Mutating a nanobody against MsrB

The target was peptide methionine sulfoxide reductase MsrB: MREIEKSKEEWQSELTGQQCFVLFEKGTERPFSHPFNDNKEKGTYVCAACGTPLFSSETKYESGSGWPSFFQPISSENVEEITDRSHGMVRTEVVCRKCGGHLGHVFNDGPKPTGLRYCMNGVAMKFDKTE

The starting nanobody, numbered sequentially along its chain, was: QVQLVESGGGLVQAGGSLRLSCAASGRISRIIIMGWYRQAPGKQRELVAAILSDGGTHYGDFVKGRFTISRGNAKNTVYLQMNSLSVEDTAVYYCAATLGYGGDDGDYYSPSPFYWGQGTQVTVSS

Backbone model:
Amino acid sequence: MREIEKSKEEWQSELTGQQCFVLFEKGTERPFSHPFNDNKEKGTYVCAACGTPLFSSETKYESGSGWPSFFQPISSENVEEITDRSHGMVRTEVVCRKCGGHLGHVFNDGPKPTGLRYCMNGVAMKFDKTE
Amino acid sequence: QVQLVESGGGLVQAGGSLRLSCAASGRISRIIIMGWYRQAPGKQRELVAAILSDGGTHYGDFVKGRFTISRGNAKNTVYLQMNSLSVEDTAVYYCAATLGYGGDDGDYYSPSPFYWGQGTQVTVSS
């Protein structure tokens, strides 16, 4: 069970249509479309639905994939990794553990120190800038 | 599932031009993004240019209109035309591709693993 559970209508009243599509209908934003691809500011990326801290800007790197990419979450307890075997392919989905919102996928082609690429939809996150 | 072979690298004087080519083989019908990435010694790999299966293009900020990505007639080849080269453009240039993660509906853009070429050296002398 999720720490936060809301009906579809409740989420729709709090989020944009695109946020709901990505977070709760497992949509994917077009590559190279979200400003977080180019965001170099220091801060924390949080779940757009529930505010859970997900990634620090310090783990963000330029993957060139077209989606915001991180080599490590702030805490492994804040995300959940789910094997996705749909369509005859195997990927690892990443969701926000608190609300279950779809964030993106993780791959093994990332940089040191982890070798991981957390490839996230920018629409699924908000950014809390640090000064 | 795909193999990528770059060509066209070499030594060029500042202000000059080069054209890089990348030929893909294997499961090329599944390719949704192809692009060029570069890595200079001691620096992180960075996007130079990408072309999506629908023809959309994207360029790294440092390109500033000097480079153009294009697709060949058979759509299994991409080119990078590099003009007005400077010493800062010296790097190994890699071709890369990602494959679609689509079900019955086909060509959805979705986060996917990268396939990389071996790289081609571009050296710009002053």

All structures and the direction of each binding change came from computation, with no measurement to confirm them.

The first candidate, Y101G with S110T in CDR3, was predicted to boost binding. Y101 had rested against target M89 and R91, whereas glycine only grazed target H87. T110 kept the serine's hydrogen bond to target R91 while adding a methyl group. Binder Y108 gained contact with target H87, and binder F114 lost its backbone hydrogen bond to target D109. These contacts did not clearly explain the gain, though glycine may have let the loop settle differently. This became the working design.

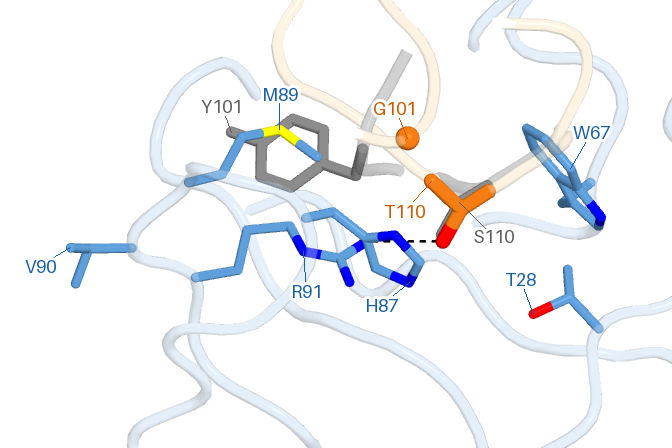
S110T and Y101G near target H87, M89 and R91, with old side chains in gray, new ones in orange and target residues in blue. In every panel, a dashed line is a polar contact in that particular model; some don't hold up in repeat predictions, and the text doesn't count them.

T98I and P111M, both in CDR3, were computed to be favorable. I98 reached target S65 and W67, where threonine had made no lasting contact. M111 kept the proline's contacts with target W67, F107 and C119 and its backbone hydrogen bond to target R91, and added target T28, G104, M120 and N121. A long, flexible, nonpolar side chain plausibly filled this pocket better than a compact ring, although the two mutations were not separated. Both were carried forward.

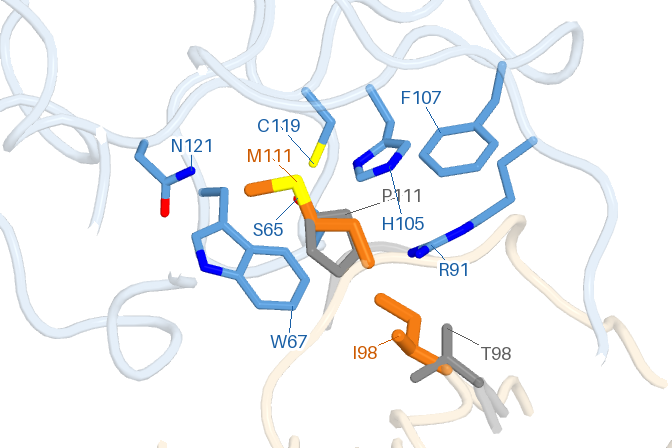
P111M and T98I with target S65, W67, F107, C119 and N121.

R30L in CDR1 with G106P in CDR3 was predicted to be neutral. Leucine could not replace the binder arginine's hydrogen bond to the backbone of target H87, and P106 only brushed target F21. A new hydrogen bond from binder D105 to target H87 may have offset the loss. The working design stayed as it was.

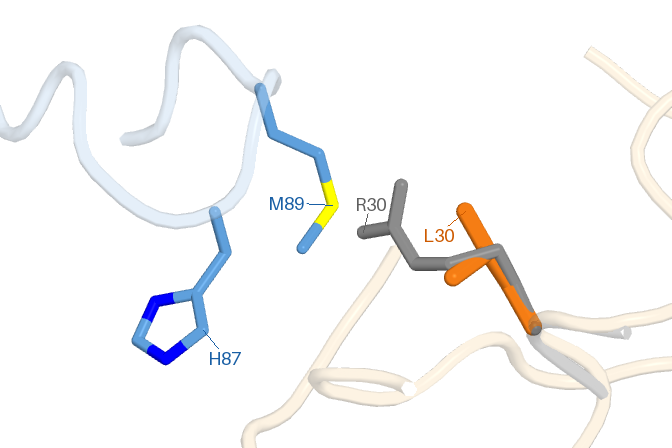
Binder R30L beside target H87 and M89.

The CDR1 pair R27V and R30F left predicted binding about the same. Neither nonpolar replacement held on to the target, so a faint contact with target G88 and the hydrogen bond to target H87 disappeared, while binder Y109 gained a backbone hydrogen bond to target T28. The two arginines seemed dispensable here. Neither mutation was kept.

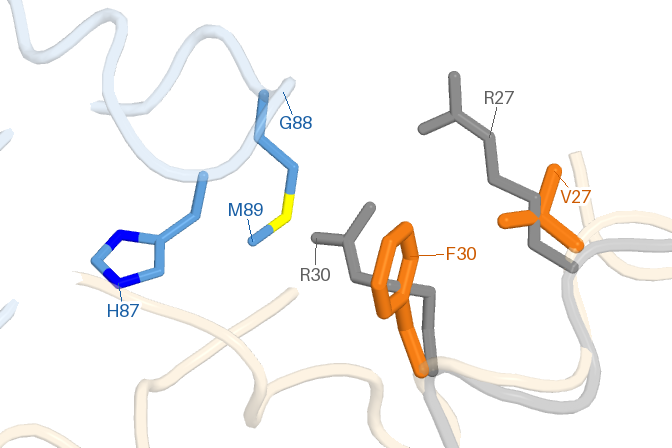
Binder R30F and R27V near target H87, G88 and M89.

A50V in CDR2 with G101H in CDR3 was predicted to diminish binding. Valine lay against target F32 just as alanine had, and histidine made firmer contact with target H87 than glycine had. No lost contact accounted for the decline. Crowding at target F32 or reduced loop flexibility was a possible cause, and the candidate was dropped.

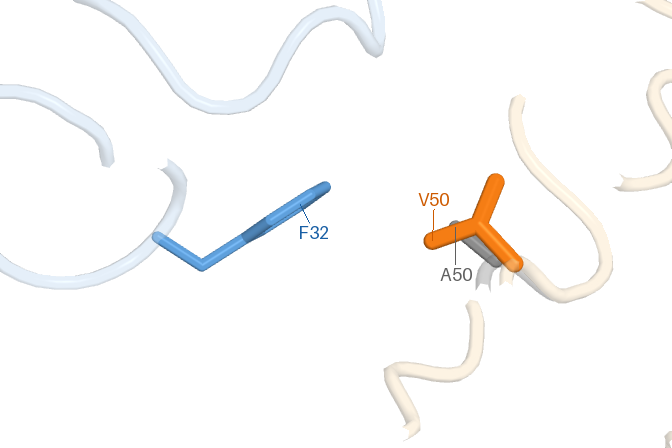
A50V against target F32.

R30L and I33L in CDR1, together with S112G in CDR3, were predicted to be beneficial. Changing the branching at position 33 moved its contact from target P31 to the aromatic target F32, a reasonable partner for leucine. Neighboring binder I32 gained target W67 as binder I98 lost it. G112 gave up the serine's contact with target M89 but kept the backbone hydrogen bond to target R117, which needs no side chain. L30 traded the hydrogen bond to target H87 for glancing contacts. Since R30L had appeared in a neutral candidate, the other mutations seemed likelier contributors. All three entered the working design.

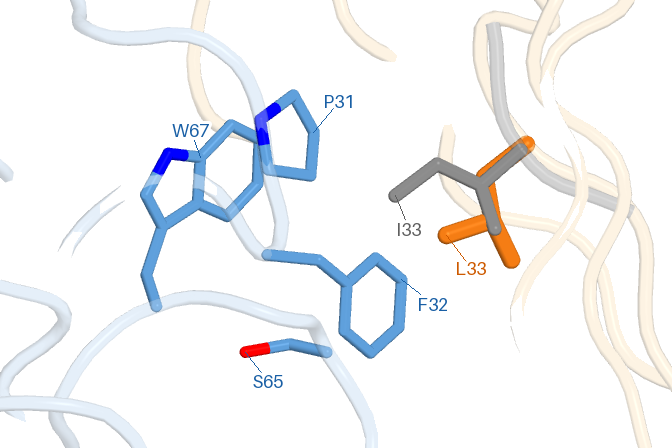
I33L among target P31, F32, S65 and W67.

In CDR3, I98T with G100W was computed to be strongly unfavorable. Threonine lost the isoleucine's contact with target S65. Glycine had sat lightly against target H87 and M89, but tryptophan found no stable partner, and binder R27 lost a hydrogen bond to the backbone of target G88. The large ring may have disturbed the loop without adding any packing. The pair was discarded.

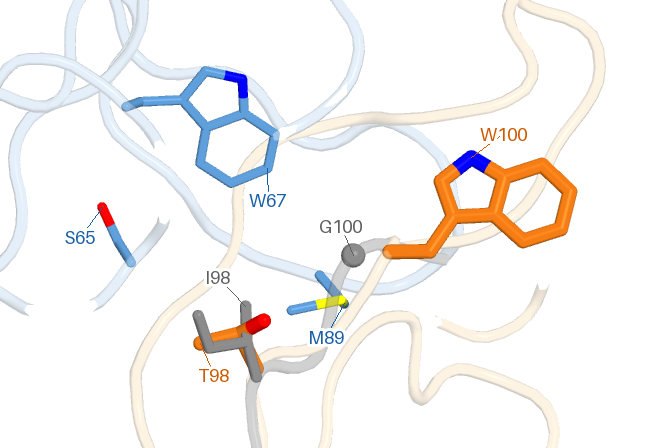
G100W and I98T with target S65, W67 and M89.

The next candidate, I98H with M111R, was predicted to diminish binding sharply. H98 contacted target W67 in place of S65. R111 formed hydrogen bonds to target N121 and the backbones of target C119 and M120, but lost the methionine's packing against target T28, G104, M120 and N121. Binder T110 also lost its hydrogen bond to target R91. The new bonds may not have repaid the cost of burying a charge, and the working design was retained.

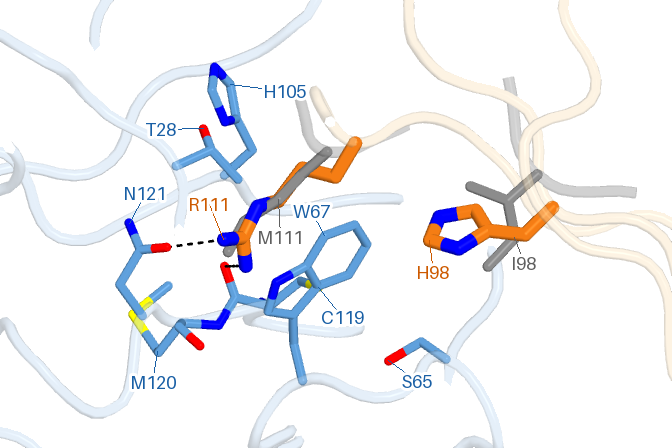
M111R and I98H with target S65, W67, C119, M120 and N121.

L52W and G56W in CDR2, plus G100V in CDR3, were predicted to be highly deleterious. W52 exchanged target R30 for W67, W56 settled on target F32, and V100 pressed against target M89. Meanwhile binder I32 lost target W67, binder L33 lost target F32, and binder R27 lost its hydrogen bond. The tryptophans appeared to displace CDR1 from surfaces it already covered. None of the three was kept.

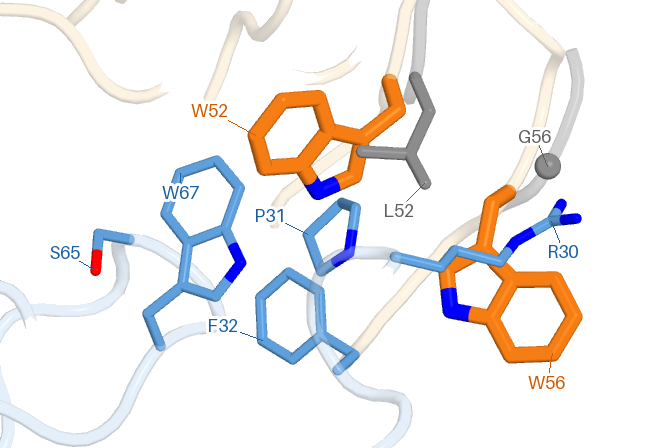
L52W and G56W around target R30, P31, F32 and W67.

Combining L30W in CDR1 with G56Y and H58L in CDR2 was computed to be unfavorable. The aromatics replaced faint contacts with firm ones, W30 on target H87, G88 and M89, and Y56 on target R30. L58 stayed on target F32, as histidine had. However, binder A50 lost target F32 and binder L52 lost target R30, suggesting that the new contacts came at the expense of existing CDR2 packing. The candidate was set aside.

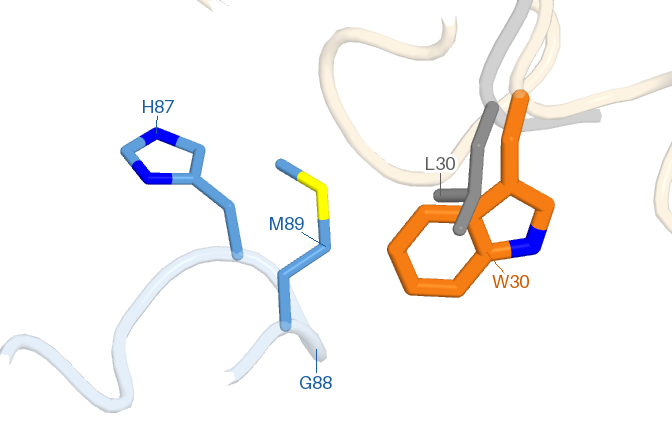
Binder L30W beside target H87, G88 and M89.

L52W with M111F was predicted to diminish binding greatly. W52 kept the leucine's partners, and F111 kept all of the methionine's while adding target H105. As in the earlier candidate carrying W52, binder I32 and L33 lost target W67 and F32, respectively. That repetition cast suspicion on the tryptophan, though a rigid phenyl ring might also have fitted the pocket poorly. The working design was unchanged.

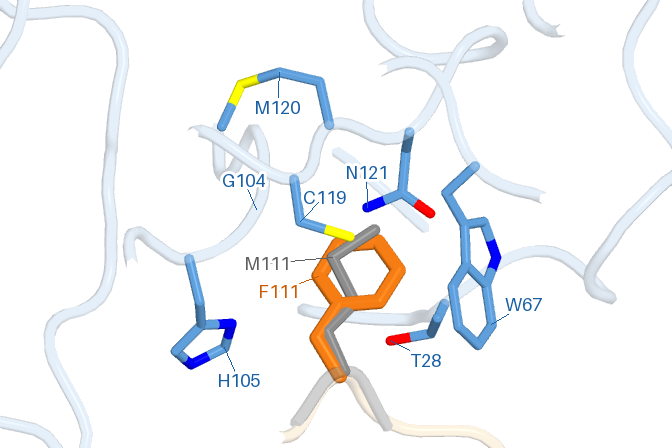
M111F among target W67, G104, H105, C119 and M120.

The CDR3 mutations G101Y, Y108S and G112S were predicted to be deleterious. Y101 only skimmed target H87, position 108 had no persistent contact before or after, and S112 kept the backbone hydrogen bond to target R117. Binder R27 lost its bond to target G88, but the mutated residues' own contacts explained little. These mutations were not adopted.

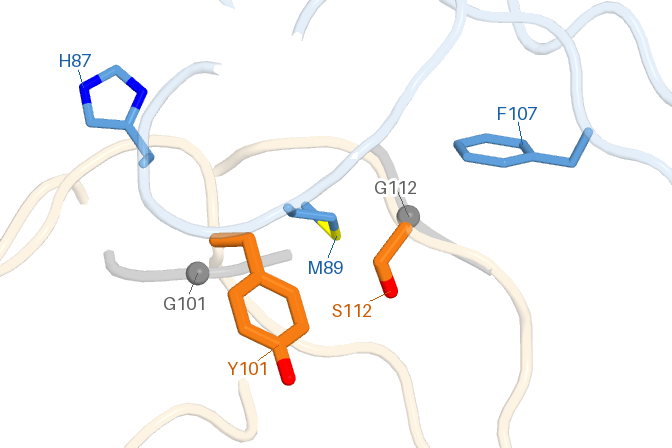
G112S and G101Y with target H87, M89 and F107.

L30T in CDR1, with Y109G and F114T in CDR3, was computed to be very unfavorable. Binder Y109 had covered target R30 and P31, and binder F114 had covered target S65, D109 and R117. These contacts vanished, along with backbone hydrogen bonds to target T28 and D109. The nanobody adopted a different pose, with G109 bonded through its backbone to target R91 and binder T30 making no lasting contact. The two aromatics had probably helped hold CDR3 in place, and the working design kept them.

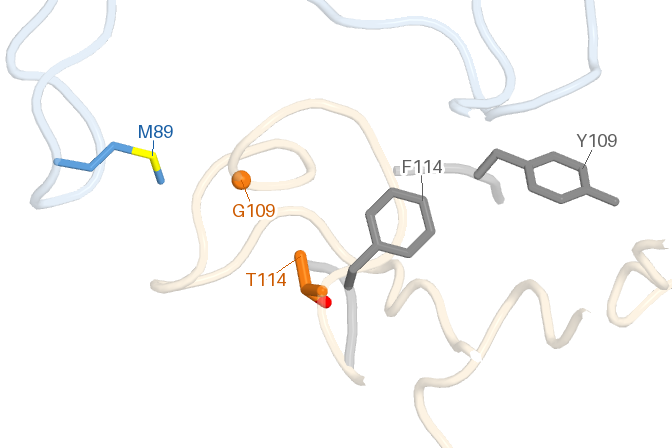
Y109G and F114T near target M89, with the old binder laid onto the new pose.

I98E, G106P and G112S together were predicted to diminish binding. E98 still met target S65, P106 remained off the target, and S112 regained target M89. Elsewhere, binder R27 and F114 lost hydrogen bonds and binder I32 left target W67. Partly burying a carboxylate may have been costly, and serine at 112 again accompanied a decline, but neither effect was isolated. The candidate was dropped.

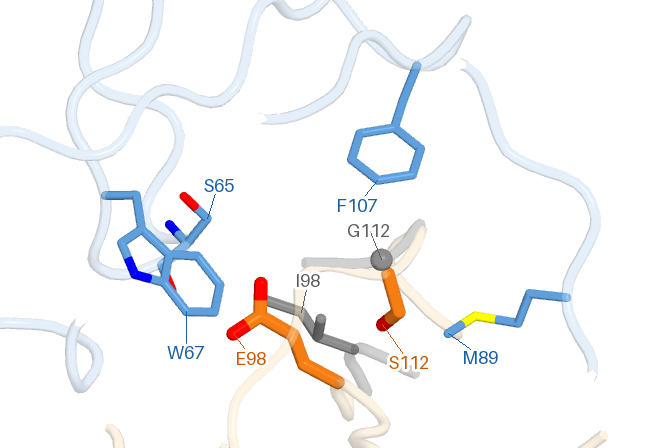
G112S and I98E with target S65, W67, M89 and F107.

For D54I in CDR2 with I98L and F114M in CDR3, the predicted effect was strongly deleterious. Isoleucine removed the salt bridge to target R30, and nearby binder L52 lost target R30 and F32. L98 shifted from target S65 to W67. M114 kept its backbone hydrogen bond and lay on target G64 and S65, but no longer packed against target D109 and R117. Losing both a charge pair and a broad aromatic face was a plausible explanation. Nothing was carried forward.

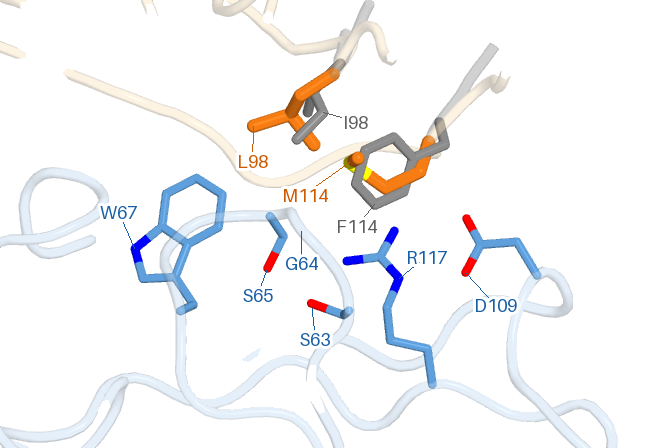
F114M and I98L with target G64, S65, W67, D109 and R117.

G56S in CDR2, with G101Y and G102S in CDR3, was computed to be neutral. Y101 packed against target H87 and M89 and hydrogen-bonded to the backbone of that histidine. S56 still only grazed target R30, and S102 lost a faint contact with target H87. Binder R27, I32 and L52 each lost an interaction, perhaps cancelling the tyrosine's gains. The working design stood.

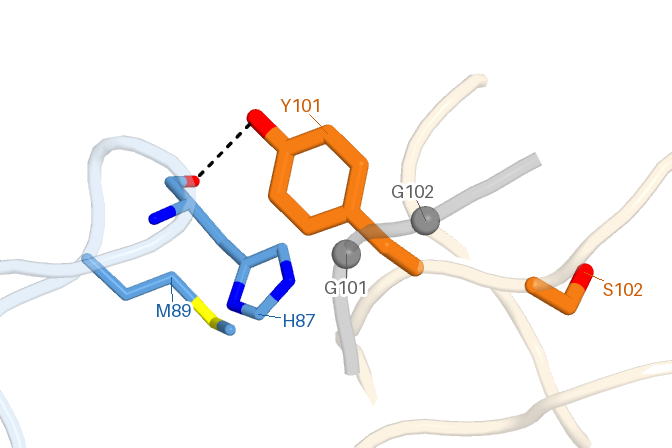
G101Y and G102S beside target H87 and M89.

The best design overall was the sixth candidate, carrying R30L, I33L, T98I, Y101G, S110T, P111M and S112G. It was predicted to bind far better than the starting nanobody, with a confidently modelled interface.

Its sequence was: QVQLVESGGGLVQAGGSLRLSCAASGRISLIILMGWYRQAPGKQRELVAAILSDGGTHYGDFVKGRFTISRGNAKNTVYLQMNSLSVEDTAVYYCAAILGGGGDDGDYYTMGPFYWGQGTQVTVSS

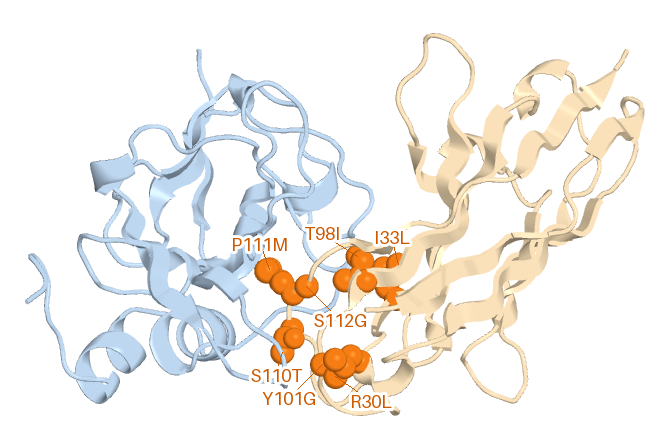
The final complex, with the target in pale blue, the binder in pale orange and side chains that differ from the start as orange spheres.

The predictions favored an interface built around CDR3, although every preference was inferred from grouped mutations. Flexible, nonpolar methionine at binder position 111 suited the pocket lined by target W67, F107 and C119. Around it, the favored design had threonine at 110 to hydrogen-bond with target R91, glycine at 112 with its backbone bonded to target R117, aromatics at 109 and 114, and isoleucine at 98 against target S65. At a second patch, modestly sized binder residues L33, L47, A50, L52 and H58 surrounded target F32, while acidic binder D54 paired with target R30.

The predictions disfavored candidates that put charge at binder position 98 or 111, added bulk at 50, 52 or 100, placed large rings at 56, or removed the salt bridge or the aromatics at 109 and 114. Extra packing on the target's H87 to M89 loop brought no predicted benefit when established contacts were lost in exchange.